Interviewer: The target is an Lrp/AsnC family transcriptional regulator from Bacteroidota, possibly just one domain of it: MDIKIDEFDQKIMEILQRNARTTIKEIAGEVGMSSTPVFERIKKLEKHGYIDRYVALLNEAKLGYKMVAFVQISLTLHNLDEVNAFVDRITAFPEVMECYHTTGESDFLVKILVRDMDRFNEFILYKLSEIENLGHVRTQFALSTRKRTTEIGFK

The starting nanobody, numbered sequentially along its chain, is: QVQLVESGGGLVQAGGSLRLSCAASGYTSGIFAMGWYRQAPGKERELVAGITMRDGTAYYADSVKGRFTISRDNAKNTVYLQMNSLKPEDTAVYYCAAFLLGGDKLAYWGQGTQVTVSS

This is the structural model for those sequences.
């Protein structure tokens, strides 16, 4: 059974989404609580999975990852074993940042991040080409990233 | 559509050489890379060598580096695989592939040509 999320829990999550290094004391001051109930609420949110995990967000461009591709993929065989084998193979590639099972004309949308066109060619030639179940494949390269956020907007 | 025709396979003694050819026809202007793949009985298909059509950059599996050379002839829309110092482990069906960005398929495949290396 999911726990009830109140307005204070929501405010705590809003603060942590923006900066997870915000201290318990700082959060307490912002939400109008003492530190103990804030700590307990954060632990509750973590325990029940409302806070999934903490990660650092890296600056991809400064690290030399300059090419983003979106690949729409249709499979030729759609039985459960073939779909699961595809998902296991595609999500194992470190170049694949996101993989969505989608509605519409394609079966999957895959986001690929690589340093440059040579690394994209290598990914196609060495890795993607090994997947025999591919039907239609349509690739679009992002010219720029205009917005990318992990924040959920509550209300 | 792209059609691919392989040739040059056969039986050869260990230490020998073979040259595979793959001629592409149809919508060849959309091809960004071509490659040779091989599949031995009971094994998954693996890359042997690939080449980009724009600038001729070549890629090789570690198991064939120094022994195999991929090349291209853009005027004939043909890629070649020169296979030297052949080993029994190279025995497989060799498939030519052409890769397209966009369109209906990522790859078009040839029918395959058998390479058998006897000891």
């Amino acid at each position: 059974m999911d726990i009830k999320i109140d307005e204070f829990d929501q405010k705590i999550m809003e603060i942590l989404q923006r900066n997870a290094r915000t201290t318990i004391k700082e959060i307490a001051g912002e939400v109008g609580m003492s530190s103990t109930p804030v700590f307990e609420r954060i632990k509750k949110l973590e325990k029940h999975g409302y806070i999934d995990r903490y990660v650092a967000l890296l600056n991809e461009a400064k690290l030399g990852y300059k090419m983003v591709a979106f690949v729409q993929i249709s499979l030729t065989l759609h039985n459960l074993d073939e779909v699961n084998a595809f998902v296991d193979r595609i999500t194992a590639f470190p170049e694949v940042m996101e993989c969505y099972h989608t509605t519409g004309e394609s079966d999957f949308l895959v986001k690929i991040l690589v340093r440059d066109m040579d690394r994209f060619n290598e990914f196609i030639l060495y890795k993607l080409s090994e997947i025999e179940n591919l039907g239609h494949v349509r690739t679009q390269f992002a010219l720029s990233t205009r917005k990318r956020t992990t924040e959920i907007g509550f209300k | 559509q792209v059609q691919l025709v392989e040739s040059g396979g056969g039986l050869v003694q260990a230490g020998g050489s073979l040259r595979l050819s793959c001629a592409a026809s149809g919508y060849t202007s959309g091809i960004f890379a071509m490659g040779w793949y091989r599949q031995a009985p009971g094994k998954e298909r693996e890359l042997v060598a690939g080449i980009t059509m724009r600038d001729g950059t070549a890629y090789y599996a570690d198991s064939v580096k120094g022994r195999f050379t991929i090349s291209r002839d853009n005027a004939k829309n043909t890629v070649y695989l020169q296979m030297n110092s052949l080993k029994p482990e190279d025995t497989a069906v060799y498939y030519c592939a052409a890769f397209l960005l966009g369109g209906d398929k990522l790859a078009y495949w040839g029918q395959g040509t058998q390479v058998t290396v006897s000891s």

Designer: Every structure and binding effect here is computed, not measured.

Interviewer: Does changing the nanobody's Phe32 to Asn and Leu101 to Lys cost us any binding?

Designer: Yes, predicted binding falls. Both swap hydrophobic side chains for polar ones, in CDR1 and CDR3 respectively, but neither design docks convincingly, so contacts cannot explain the loss.

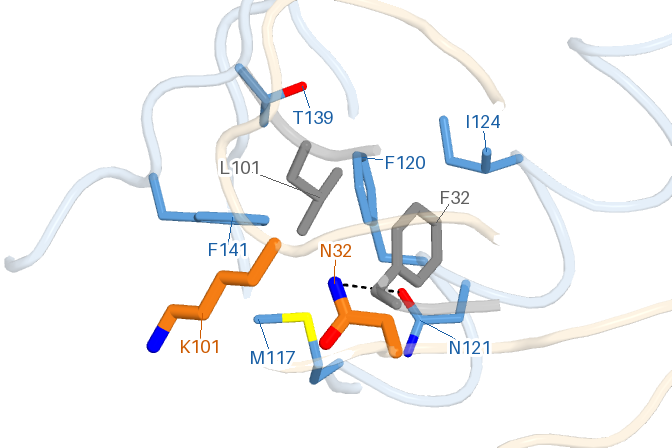
Phe32 to Asn and Leu101 to Lys near target Phe120, Asn121 and Phe141, with old side chains gray, new ones orange and target residues blue. Throughout, dashed lines are the polar contacts of just the one model drawn; the text goes by what most predictions agree on, which may be fewer bonds.

Interviewer: How does Tyr59 to Ser, in CDR2, compare with the baseline?

Designer: It is predicted to bind more weakly. The aromatic ring is gone, but the binder's placement remains uncertain.

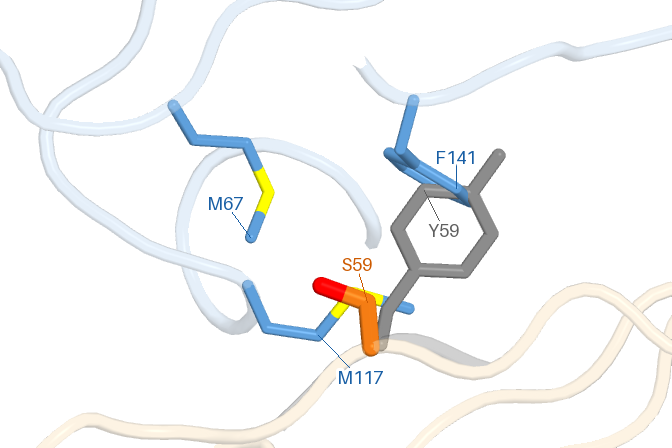
Tyr59 to Ser near target Met67, Met117 and Phe141, with the old binder laid onto the new pose.

Interviewer: Does Tyr59 to Thr improve or spoil binding?

Designer: It spoils predicted binding. A second small hydroxyl side chain falls short of tyrosine, again without a reliable pose to show why.

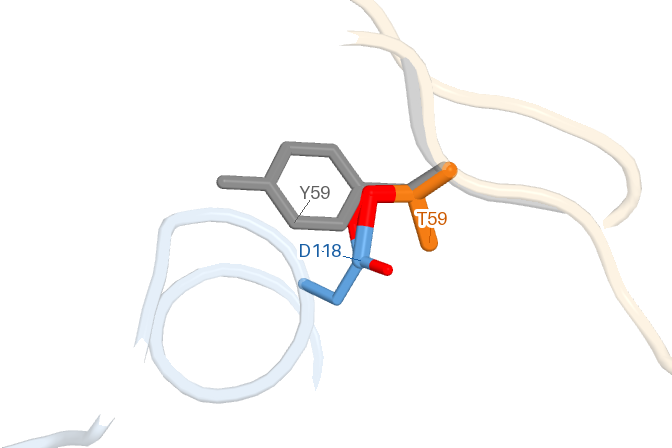
Tyr59 to Thr near target Asp118, with the old binder laid onto the new pose.

Interviewer: Does Leu106 to Pro, in CDR3, gain or lose affinity?

Designer: It loses predicted affinity. Proline restricts the backbone and removes a hydrogen-bond donor, though with docking unresolved that is only a possible cause.

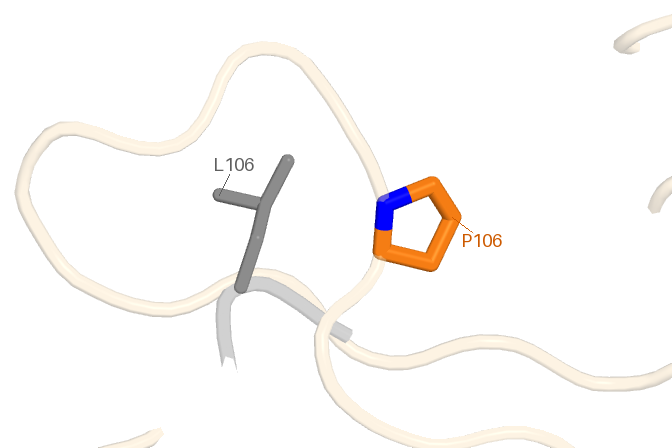
Leu106 to Pro, with no target residue close enough to draw.

Interviewer: Is there a cost to Ala33 to Leu, in CDR1?

Designer: No, predicted binding improves greatly, and this becomes the baseline. The nanobody now takes a well-defined position, with Leu33 against the target's helical Asn121, Ile124 and Leu125. The longer hydrophobic side chain probably reaches a patch that alanine cannot, anchoring the binder.

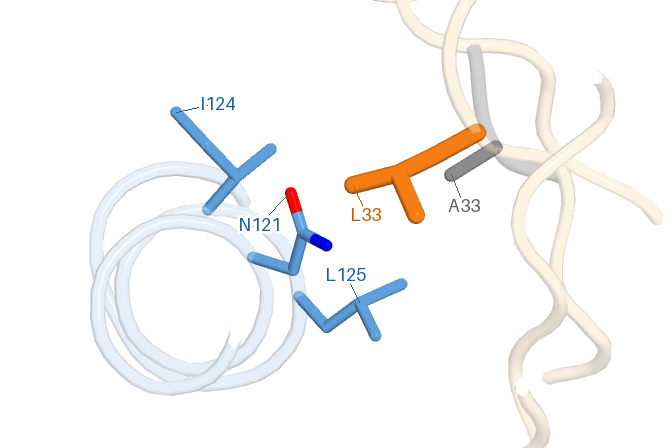
Ala33 to Leu beside target Asn121, Ile124 and Leu125.

Interviewer: On that baseline, how does Tyr59 to Ser fare together with Gly103 to Val in CDR3?

Designer: Modelled binding is weaker. Tyr59 hydrogen-bonds to target Asp118 and Asn121 and lies against both, plus Glu122 and Leu125; serine only packs against Tyr126. Val103 loses glycine's backbone hydrogen bond to target His136, and the binder's Leu101 leaves target Phe120. New contacts elsewhere apparently fail to compensate, and either mutation could be responsible.

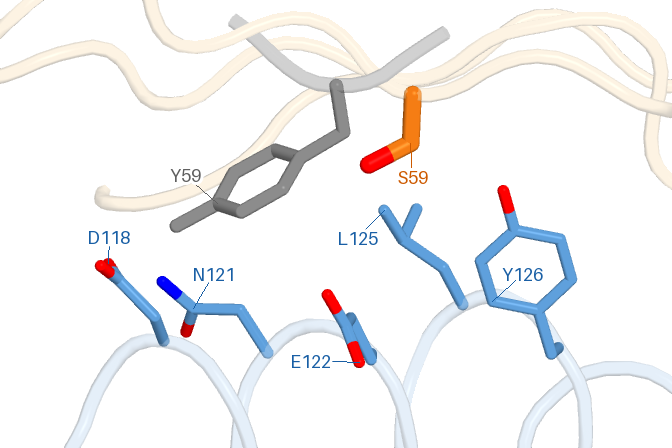
Tyr59 to Ser among target Asp118, Asn121, Glu122, Leu125 and Tyr126.

Interviewer: Do Gly50 to Asp, in CDR2, and Asp104 to Asn, in CDR3, help or hurt?

Designer: They hurt predicted binding badly, and the defined pose disappears. Gly50 grazes target Leu125, while Asp104 pairs its backbone with target His136. Asparagine could make that same bond, so I suspect the charge beside leucine, though the pair is not separated.

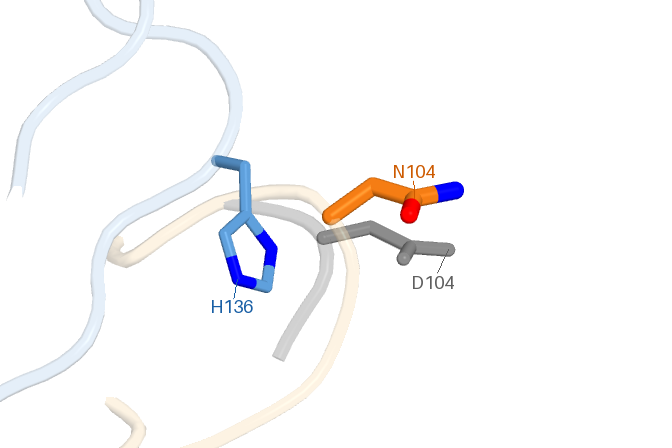
Asp104 to Asn near target His136, with the variant laid onto the earlier design's pose.

Interviewer: Tell me whether Gly102 to Glu with Lys105 to Arg, both in CDR3, gains or loses affinity.

Designer: It gains a great deal of predicted affinity, and both mutations join the baseline. Gly102 only brushes target Val137, whereas glutamate rests against Arg138 and forms a salt bridge with it. Lys105 skims target Gly135; arginine lightly touches Thr76 and Leu134 through Val137. The binder's Gly103 also gains a backbone bond with Val137. The charge pairing is a plausible driver, but the credit belongs to both mutations together.

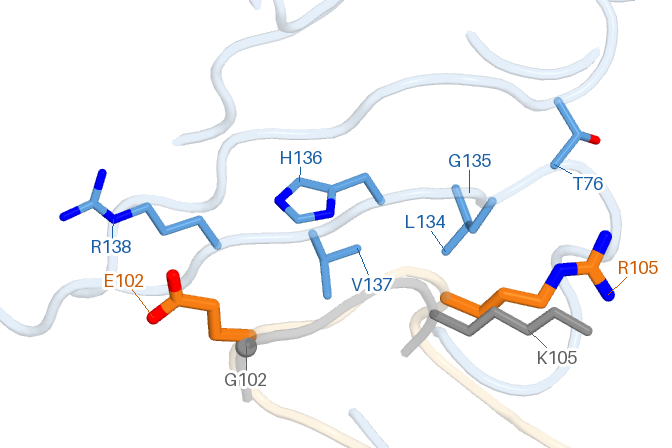
Gly102 to Glu and Lys105 to Arg beside target Thr76 and Leu134 through Arg138.

Interviewer: Does Leu101 to Gln cost us anything?

Designer: Yes, computed binding drops. Leucine nestles against target Phe120, Thr139 and Phe141. Glutamine keeps the backbone bonds to Thr139 and adds one from its side chain, but gives up that packing. Between two aromatic rings, hydrophobic contact seems worth more than another hydrogen bond.

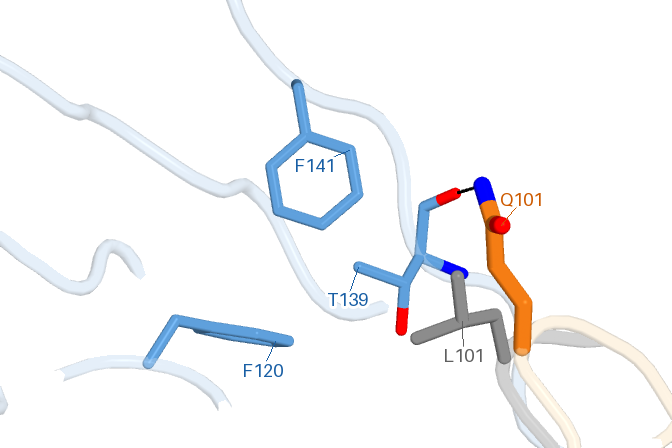
Leu101 to Gln near target Phe120, Thr139 and Phe141.

Interviewer: How does Glu102 to Val with Arg105 to Leu compare with the baseline?

Designer: It is expected to bind more weakly. Valine still touches target Arg138 but cannot form the salt bridge, and leucine trades arginine's scattered light contacts for packing on Gly135. That fits a role for the charge pair, without isolating it.

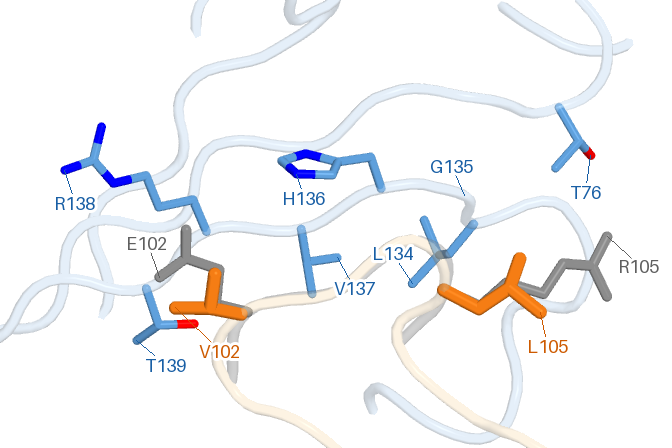
Glu102 to Val and Arg105 to Leu near target Gly135, His136 and Arg138.

Interviewer: Do Thr52 to Asn, in CDR2, and Asp104 to Pro improve or spoil binding?

Designer: Neither appreciably, in the prediction, so the baseline stays. Both residues at 52 just graze target Asn121. Proline keeps the backbone bond with target His136, suggesting aspartate's side chain is dispensable. The binder's Phe32 slips off target Phe120 at no evident net cost.

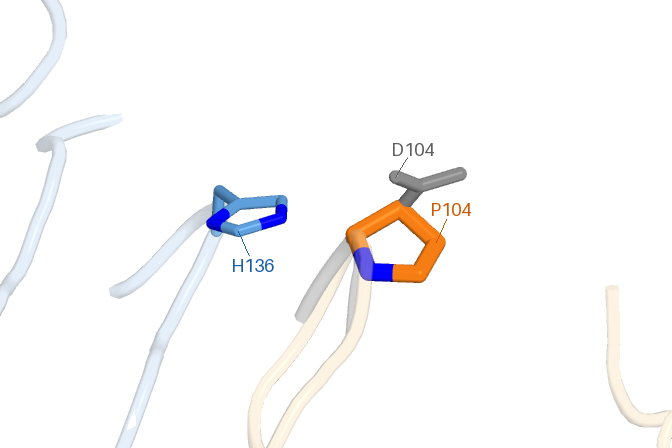
Asp104 to Pro beside target His136.

Interviewer: Does Thr52 to Asn alone gain or lose affinity?

Designer: Predicted affinity is about unchanged. Contact with target Asn121 stays marginal, so exchanging these small polar residues probably matters little.

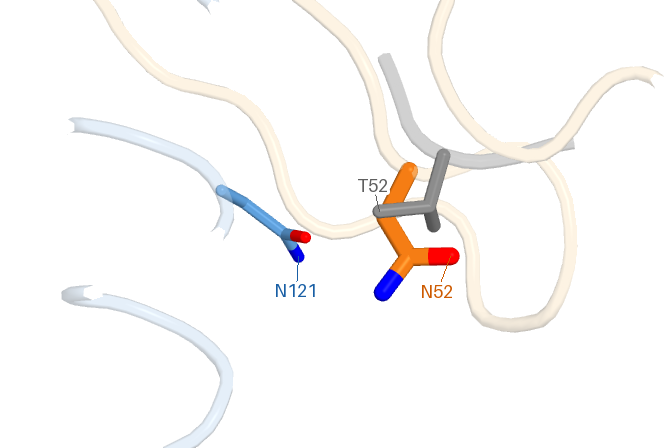
Thr52 to Asn near target Asn121.

Interviewer: Do we lose binding with Gly50 to Tyr and Leu101 to Phe?

Designer: Yes, the predicted loss is large. Tyr50 presses on target Asn121 and Leu125, while the binder's Leu33 loses Ile124, and Tyr59 loses its packing on Asp118 and its bond to Asn121. Phe101 keeps Thr139 and Phe141 but exchanges Phe120 for Met117. The added bulk may displace well-fitted neighbours, though either ring could be at fault.

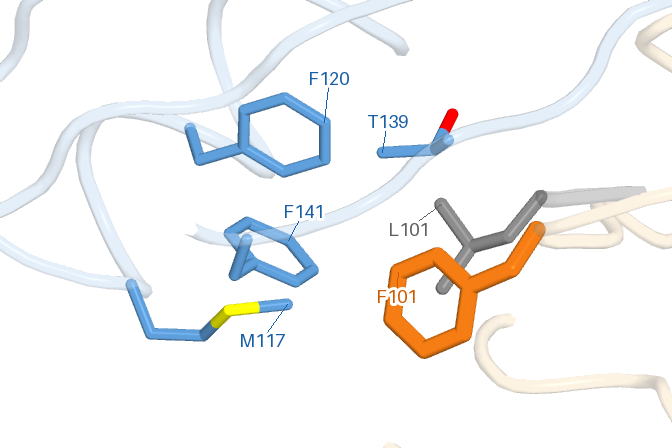
Leu101 to Phe among target Met117, Phe120, Thr139 and Phe141.

Interviewer: Describe how Tyr59 to Trp binds relative to the baseline.

Designer: It binds about equally in the model, and is not kept. Tryptophan covers the same four target residues, hydrogen-bonding to Glu122 instead of Asp118 and Asn121. A broad ring with a polar group seems to matter more than the exact bonding partner.

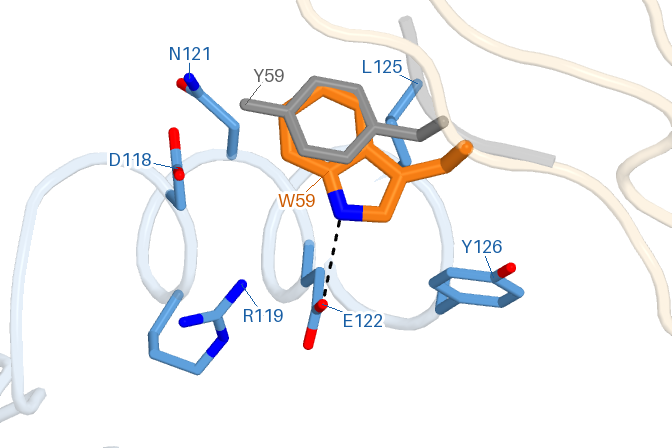
Tyr59 to Trp against target Asp118, Asn121, Glu122 and Leu125.

Interviewer: Does Asp104 to Tyr help or harm binding?

Designer: It seems to do neither in the prediction. The backbone bond with target His136 persists and the ring adds packing there, while the binder's Gly103 loses its bond to that histidine. Position 104 appears to work mainly through its backbone.

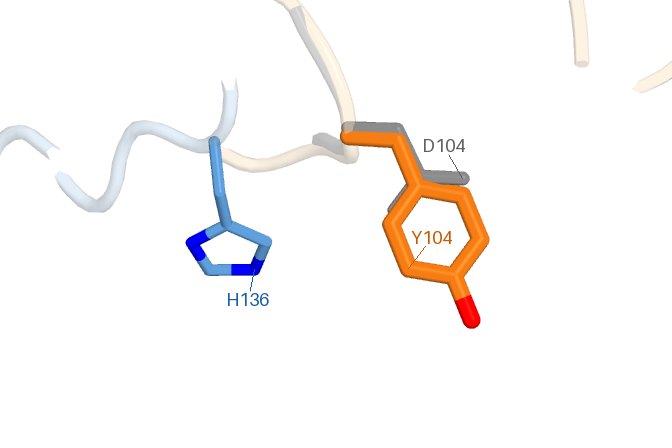
Asp104 to Tyr beside target His136.

Interviewer: Does Gly103 to Tyr gain or lose affinity?

Designer: It loses much of its predicted affinity. The backbone bonds to target His136 and Val137 survive, and the binder's Leu101 loses only its packing on Phe141, so contacts hardly explain so large a drop. The loop may need glycine's flexibility or small size, which would also fit the Val103 variant.

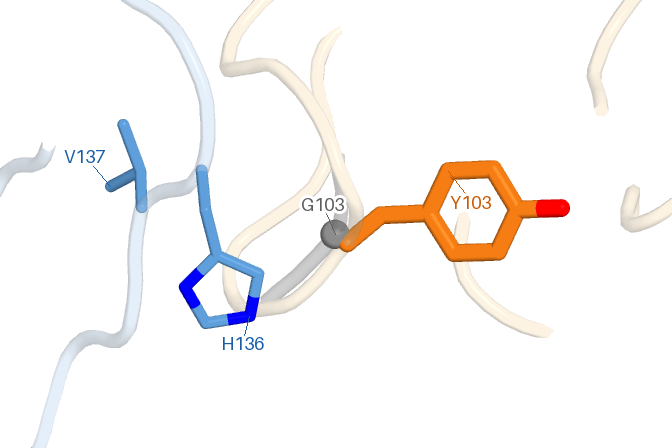
Gly103 to Tyr near target His136 and Val137.

Interviewer: Is there a price for Leu101 to Thr with Leu106 to Tyr?

Designer: Yes, modelled binding weakens. Threonine holds on to target Thr139 but misses Phe120 and Phe141. Tyr106 keeps leucine's packing on target Leu128, Leu134 and Val137 and its backbone bond with Gly135, adding contact with Ile124 and a hydrogen bond to Ser129's backbone. Given the Gln101 result, the lost packing at 101 is the likelier cause.

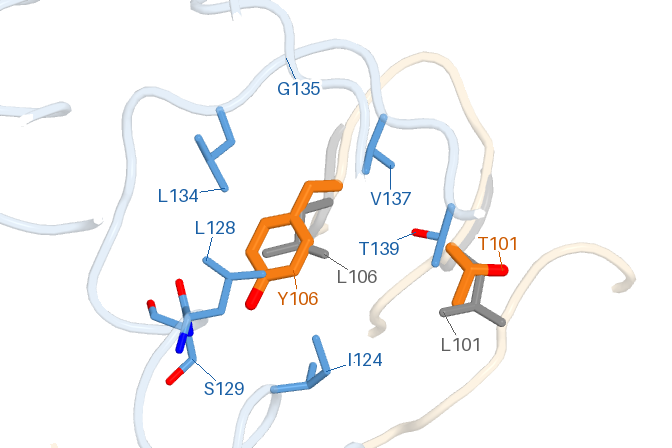
Leu101 to Thr and Leu106 to Tyr near target Leu128, Ser129, Leu134, Val137 and Thr139.

Interviewer: Which design comes out best overall?

Designer: The one carrying Ala33 to Leu, Gly102 to Glu and Lys105 to Arg, predicted to bind far better than the start and with a confidently modelled interface: QVQLVESGGGLVQAGGSLRLSCAASGYTSGIFLMGWYRQAPGKERELVAGITMRDGTAYYADSVKGRFTISRDNAKNTVYLQMNSLKPEDTAVYYCAAFLLEGDRLAYWGQGTQVTVSS

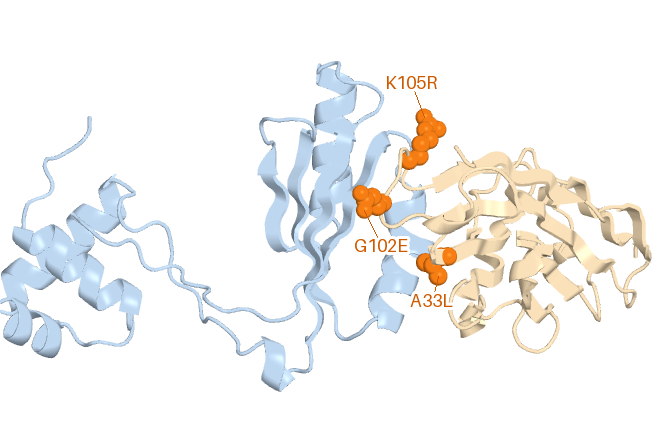
The final complex, with the target pale blue, the binder pale orange and side chains that differ from the start as orange spheres.

Interviewer: What does this target want from a binder?

Designer: The predictions favor covering a helical face and the strand beside it. On the helix, they favor leucine at binder position 33 against target Ile124 and Leu125, and tyrosine or tryptophan at 59. The binder's Phe32, Tyr37, Leu47 and Phe99 complete that surface.

Along the strand, CDR3 makes backbone hydrogen bonds from target Gly135 to Thr139. The favored arrangement has leucine at 101 against Phe120 and Phe141, glutamate at 102 facing Arg138, accompanied by Arg105, glycine at 103, and a hydrophobic side chain at 106. Positions 52 and 104 tolerate the changes tried.

The predictions argue against polar residues at 101, small ones at 59, enlarging 103, and dropping the Glu102 and Arg105 pair. Charge or bulk at 50 also looks risky, though that evidence comes only from paired mutations.